Researcher: A leucine in one of the target's loops sits against several binder side chains at once. The target is a glutaredoxin domain-containing protein from Bacillaceae, and the starting design is a 63-residue helical minibinder.

Target: MIMNTKVVIYTAEGCSFCIKQKEWLDNHSIEYKEKKVEFEKNRQELLEKKVLGVPYTIIKIEDEPNEITVAGFKLNKLESLLLED

Starting design: SPHEFLAHWTAKELKIFIKRSEERIKRLEASGKDPEALENHKRHYKVAKERLPKVERREAANS

Predicted structure:
Amino acid sequence: MIMNTKVVIYTAEGCSFCIKQKEWLDNHSIEYKEKKVEFEKNRQELLEKKVLGVPYTIIKIEDEPNEITVAGFKLNKLESLLLED
Amino acid sequence: SPHEFLAHWTAKELKIFIKRSEERIKRLEASGKDPEALENHKRHYKVAKERLPKVERREAANS
Repeated sequence: MIMNTKVVIYTAEGCSFCIKQKEWLDNHSIEYKEKKVEFEKNRQELLEKKVLGVPYTIIKIEDEPNEITVAGFKLNKLESLLLED
Repeated sequence: SPHEFLAHWTAKELKIFIKRSEERIKRLEASGKDPEALENHKRHYKVAKERLPKVERREAANS
């Protein structure tokens, strides 16, 4: 279990950047929950959040009062949030 | 790709997406700070606009 960090990624089937981001997460042994936009509930969540594309990542770090969000495929930002000591 | 992202969206969902996209594009044009984001949002918007009438017709045929 990574140190009280929860990662959620919104994806679409066939989305190449989503595939690349999931591969990156897997390669670093980072657990995540995938929410596919093929399901209506997940599309409704994105509409509520005013999110207009995938991949879209939500990171909850235990000591952070607010969720951290990452729109798009931004590995440098993910490294900073999930891997740096 | 916008085609894959929007493939399963209903007409109601696409209408909301289009409205939100118009708002976002306006802000990006006004700020001028992020031309790549602007072009990406315009690409998604165009696909949504093209899909909406097709999805409306499909839903009407199924009702």

How do the two fit together?

Modeller: Every structure here, and every verdict on binding, is computed rather than measured. That leucine is target L52, met by binder F5, F17, R24 and H41. Nearby, a target helix presents R43, L46 and L47, and binder W9, E13, I16 and R20 lie along it. Binder E4 and H8 reach the target's loops at G14 and E38.

Researcher: What is your best estimate of whether W9->F strengthens, weakens or preserves binding?

Modeller: It strengthens it greatly, by this estimate. Position 9 lies in the loop after the binder's first helix, and both rings rest against target R43 and L47. Binder I16 loses touch with target L47, so the contacts don't explain the gain, though the smaller, less polar ring may fit more comfortably. This variant becomes the parent.

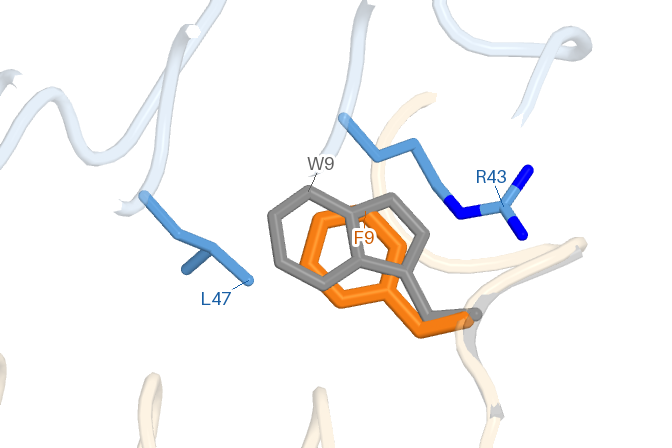
W9->F beside target R43 and L47, with the old side chain gray, the new one orange and target residues blue. Only one of the repeated predictions is pictured each time, with dashes for its possible hydrogen bonds; the text follows the consensus of the predictions, so the two can differ.

Researcher: Does E4->W/R24->Y compromise recognition of the target?

Modeller: Yes, predicted recognition is compromised. In the binder's first helix, W4 keeps the contact with target G14, adds a hydrogen bond to its backbone and reaches C15. In the second helix, Y24 still touches target L52 but lacks the arginine's hydrogen bond to the K50 backbone. That loss may outweigh the additions, but the substitutions can't be judged separately. The parent stays.

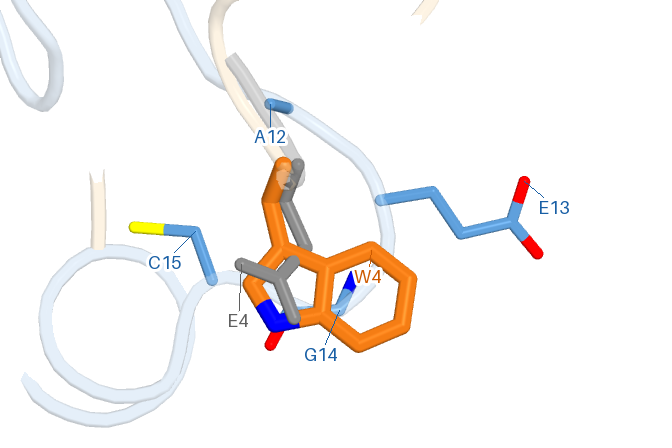
E4->W with target A12, E13, G14 and C15.

Researcher: Tell me whether F5->H/R24->M affects how the binder binds.

Modeller: It seems to: predicted binding weakens sharply. Binder F5, in the first helix, nestles among target V37, L46, L52, G53 and V54. The more polar histidine touches only C15 and V54, forming a backbone hydrogen bond with the latter, and M24 finds no stable partner. The binder shifts, bringing its H3 against target F17 and F73 while losing contacts with G14, E38 and K50. Either substitution could be responsible, and neither is kept.

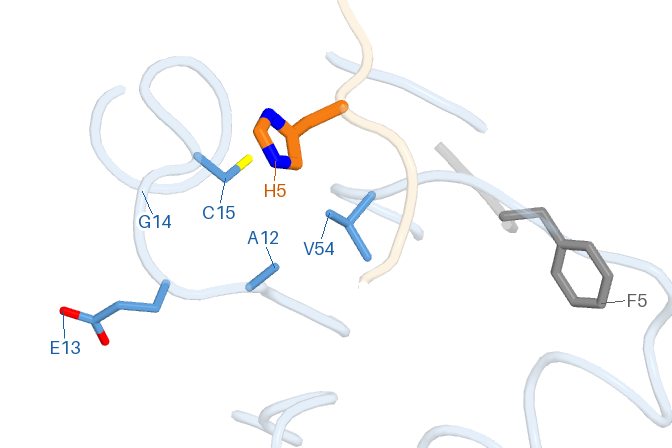
F5->H with target G14, C15 and V54, the old binder laid onto the new pose.

Researcher: Does the F5->V/E13->D variant bind less well than the parent?

Modeller: Yes, far less well in the prediction, which yields no reliable arrangement of the complex. Valine is much smaller than the ring it replaces. Binder E13, in the second helix, forms a salt bridge with target R43 and touches L47, and aspartate offers the same charge with less reach. Both shortenings could plausibly hurt, and the pair is dropped.

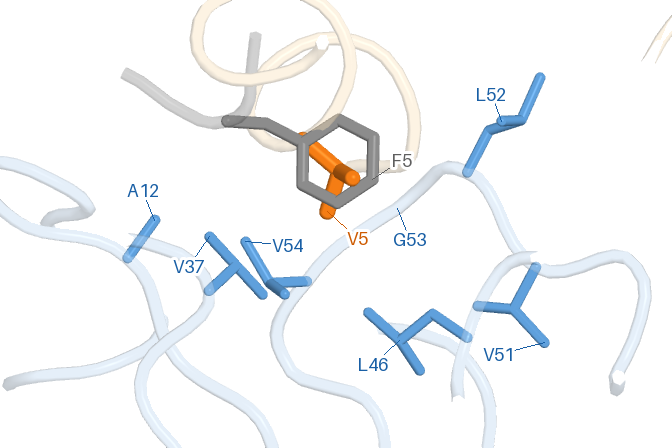
F5->V with target V37, L46, L52, G53 and V54.

Researcher: Would you estimate that F5->W strengthens, weakens or preserves binding?

Modeller: It weakens it greatly, by this estimate. Tryptophan touches the same target residues as phenylalanine and adds a hydrogen bond to the L52 backbone, so the contacts alone don't account for the result. My inference is that this hollow accommodates the larger double ring poorly. The binder keeps F5.

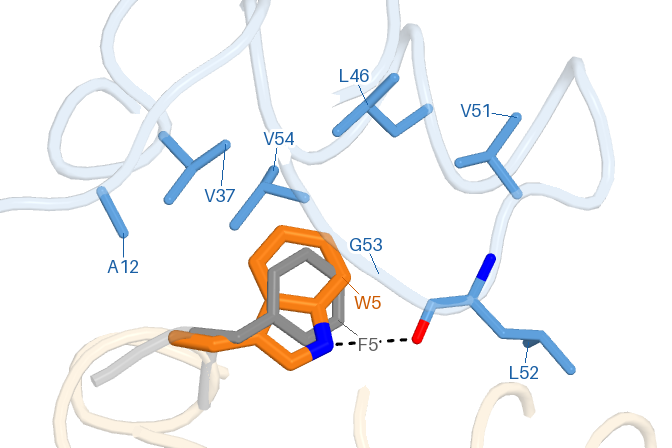
F5->W with target V37, L46, L52, G53 and V54.

Researcher: Does F5->L compromise recognition?

Modeller: Yes, it is predicted to. Leucine retains target V37, L46 and G53 but no longer meets L52 or V54. Elsewhere, binder E4 leaves target G14, and binder R20 and R24 lose their hold on K50, despite new contacts from binder H8, F17 and H44. Hydrophobicity alone seems insufficient, and a flat ring probably spans the hollow better. The parent is unchanged.

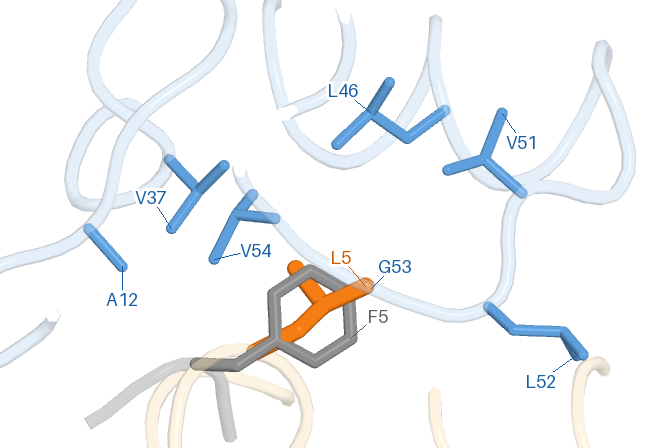
F5->L with target V37, L46, L52, G53 and V54.

Researcher: Tell me whether F9->L affects binding.

Modeller: It seems to: modelled binding falls steeply. The binder's phenylalanine covers both target R43 and L47, whereas leucine reaches only R43. Binder F5 also loses target V54, and binder R20 and R24 let go of K50. New contacts from binder H8, F17 and H44 apparently don't compensate. A ring may be better at bridging the arginine and the leucine, and F9 stays.

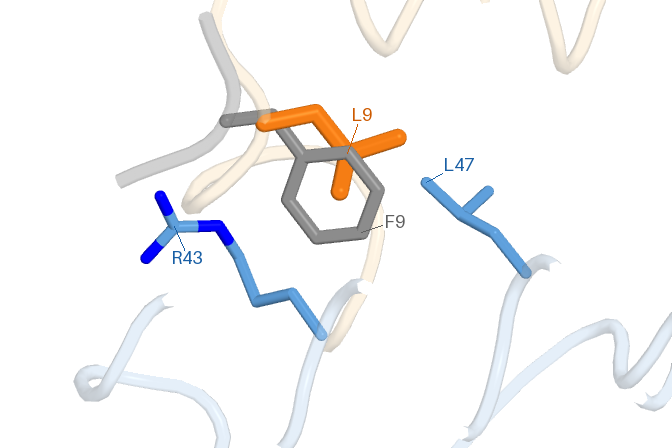
F9->L with target R43 and L47.

Researcher: Does the E13->D/H41->F variant bind less well than the parent?

Modeller: Yes, it is expected to bind far less well, and no dependable pose emerges. The shorter acid at binder position 13 may struggle to reach target R43, while phenylalanine replaces a third-helix histidine that rests on target L52. Both trials containing E13->D fare badly, which casts suspicion on it, but each has a second substitution. Neither change is carried forward.

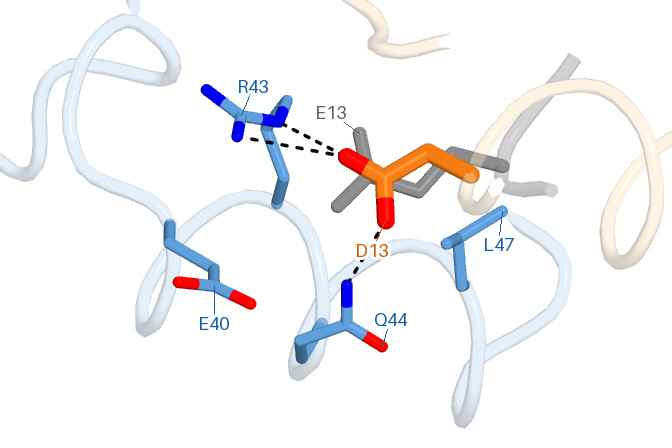
E13->D with target E40, R43, Q44 and L47.

Researcher: What is your estimate for S21->M: stronger, weaker or the same?

Modeller: Weaker, by this estimate. Binder S21, in the second helix, only grazes target L52. Methionine makes full contact with it, but binder F5 loses target V37. L52 already has close neighbours, so extra bulk may nudge the phenylalanine out of its best position. The serine is retained.

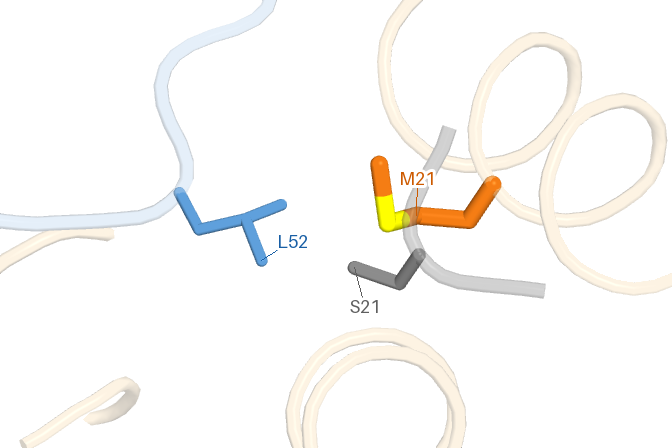
S21->M beside target L52.

Researcher: Does E13->V/F17->D compromise recognition?

Modeller: Yes, severely in the prediction, with no trustworthy placement of the binder. Valine cannot form binder E13's salt bridge to target R43. One helical turn along, aspartate puts a charge where binder F17 lies against the nonpolar side chain of target L52. Either mismatch could explain the result, and the parent stands.

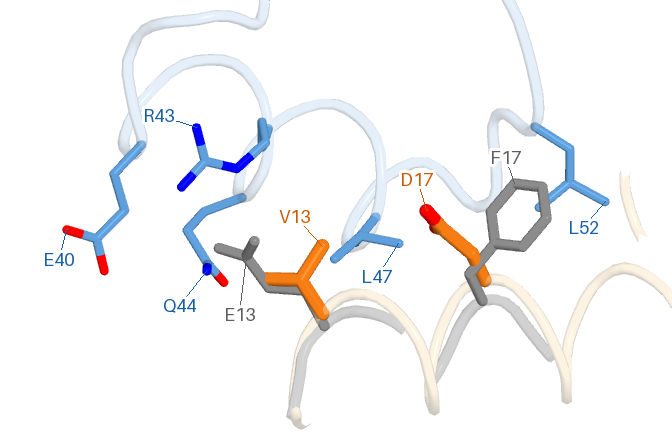
E13->V/F17->D with target R43, L47 and L52, the variant laid onto the earlier design's pose.

Researcher: Tell me whether F5->K affects binding.

Modeller: It seems to: computed binding weakens drastically, and the complex has no convincing pose. To replace the ring, lysine would have to settle among target V37, L46, L52 and V54. Burying a charge among such nonpolar side chains is usually costly, which is the likely trouble here. The substitution is discarded.

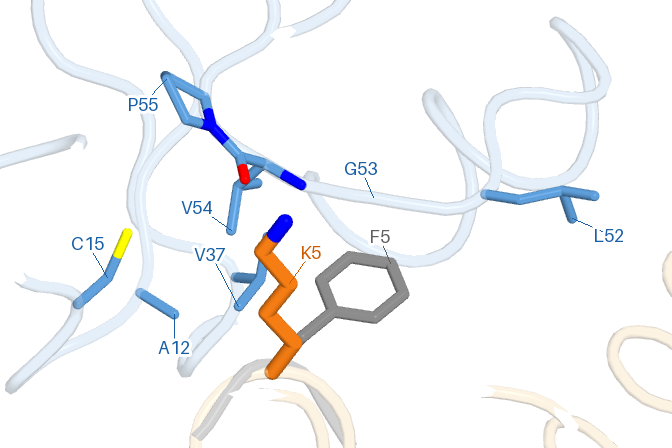
F5->K with target V37, L52, G53 and V54, the variant laid onto the earlier design's pose.

Researcher: Does the E4->D/F5->Y variant bind less well than the parent?

Modeller: Yes, less well, as modelled. Binder D4 keeps target G14 and adds C15. Binder Y5 keeps all the phenylalanine's partners and gains a hydrogen bond to the target's V51 backbone. These contacts don't explain the decline. The hydroxyl might be awkward to bury, but the aspartate could equally be the cause. The parent keeps E4 and F5.

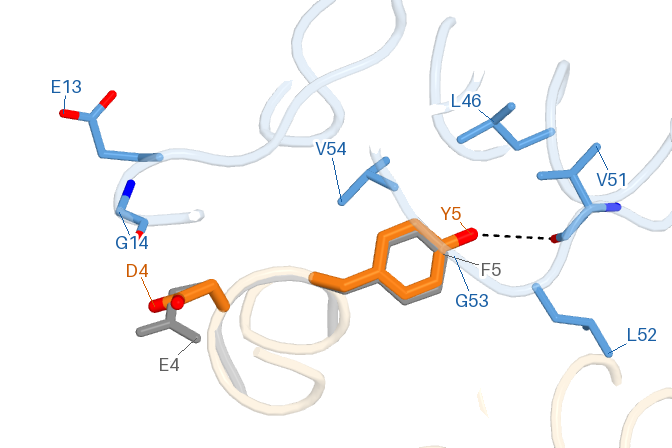
E4->D/F5->Y with target G14, L46, V51, L52 and V54.

Researcher: By your estimate, does H41->I strengthen, weaken or preserve binding?

Modeller: It weakens it, by this estimate. From the binder's third helix, both histidine and isoleucine touch target L52, so the contacts offer no explanation. Perhaps the flat ring suits that spot better than a branched side chain. H41 remains.

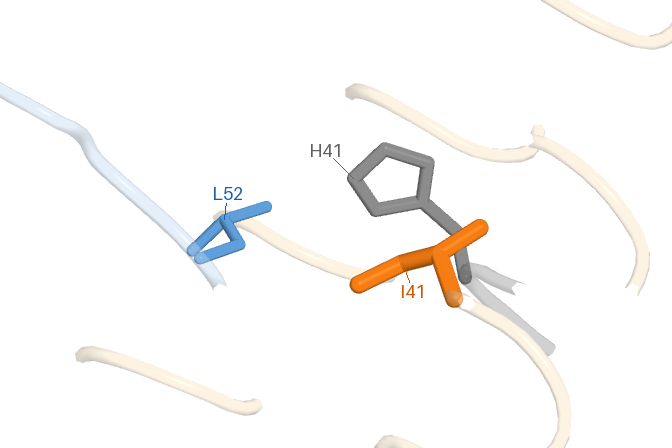
H41->I beside target L52.

Researcher: Does H8->G compromise recognition?

Modeller: Yes, predicted recognition suffers badly, and no pose can be assigned with confidence. Binder H8 lies against target E38, and its backbone hydrogen-bonds to target R43. Glycine removes the side chain and allows the backbone much more freedom, which may unsettle the loop that also carries F9. The histidine stays.

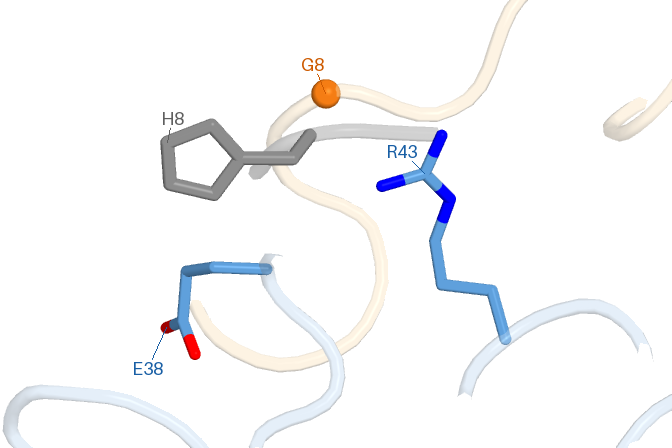
H8->G with target E38 and R43.

Researcher: Tell me whether F9->I/H44->Q affects binding.

Modeller: It seems to: predicted binding weakens. Binder I9 keeps target L47 but loses R43. In the binder's third helix, H44 only brushes target L52 and G53, whereas glutamine hydrogen-bonds to the K50 backbone. The pose moves: binder F5 picks up target R43 and L47, and binder S1 pairs with the V54 backbone, while binder E4, R20 and R24 lose contacts. This fits a preference for a ring at position 9, without isolating it. The pair is not kept.

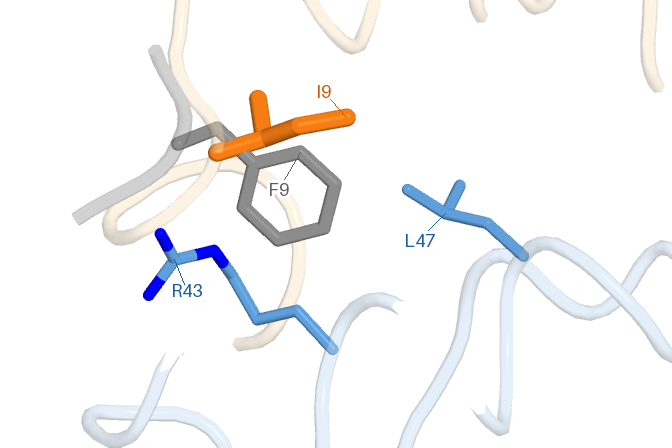
F9->I with target R43 and L47.

Researcher: Does the F9->D variant bind less well than the parent?

Modeller: Yes, much less well by prediction, with no credible bound arrangement. An acid might seem a natural partner for target R43, but this binder position also covers target L47. A short, charged side chain presumably can't replace the ring's broad nonpolar face. F9 is retained.

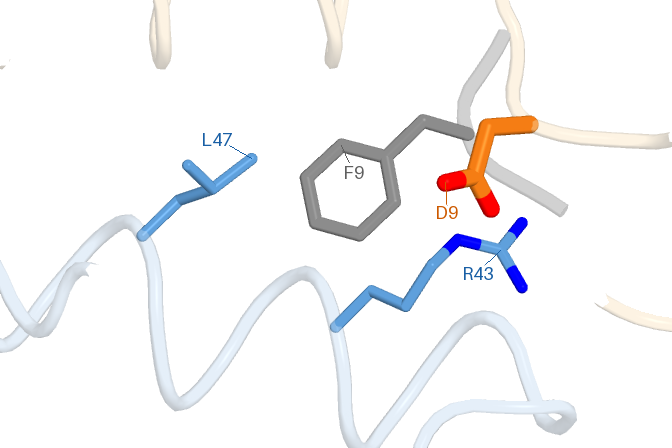
F9->D with target R43 and L47, the variant laid onto the earlier design's pose.

Researcher: What is your best estimate of whether H3->R/R20->Q strengthens, weakens or preserves binding?

Modeller: It strengthens it greatly, by this estimate. Position 3, in the binder's first helix, has no lasting target contact with either side chain. In the second helix, Q20 keeps the contact with target K50 and hydrogen-bonds to the L47 backbone, a bond R20 makes in the starting design but not in the parent. Binder I16 also regains target L47. A neutral amide may sit more easily beside lysine than arginine does, though neither substitution is tested alone. Both are carried forward.

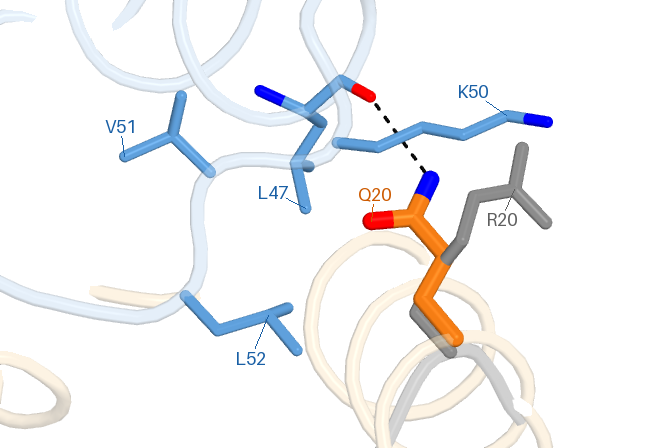
R20->Q with target L47, K50, V51 and L52.

Researcher: Which design comes out best overall?

Modeller: The one carrying H3->R/W9->F/R20->Q. It is predicted to bind far better than the starting design, with a confidently modelled interface.

Final design: SPREFLAHFTAKELKIFIKQSEERIKRLEASGKDPEALENHKRHYKVAKERLPKVERREAANS

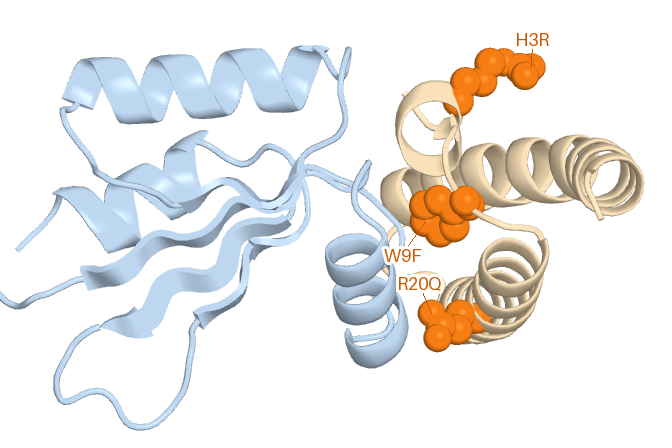
The final complex, with the target pale blue, the binder pale orange and the side chains that differ from the start as orange spheres.

Researcher: So what does this target want from a binder?

Modeller: The predictions favor phenylalanine at two binder positions. F5 fills the hollow formed by target V37, L46, L52, G53 and V54, where leucine, tryptophan and lysine all do worse. F9 spans target R43 and L47, and outperforms tryptophan, leucine and aspartate. Beside it, H8 meets target E38 and R43, and is preferred to glycine.

Around target L52, they favor keeping the small S21 and the ring of H41. The best design also has F17 against L52, E13 pairing with target R43, and Q20 and R24 donating hydrogen bonds to the target backbone at L47 and K50. Support for those choices is less direct, since they change only in combinations, as does R3.

The predictions argue against putting charge at either phenylalanine site, loosening the binder's loop with glycine and crowding target L52. An extra contact or hydrogen bond is no assurance of stronger predicted binding, and a close fit appears to matter more.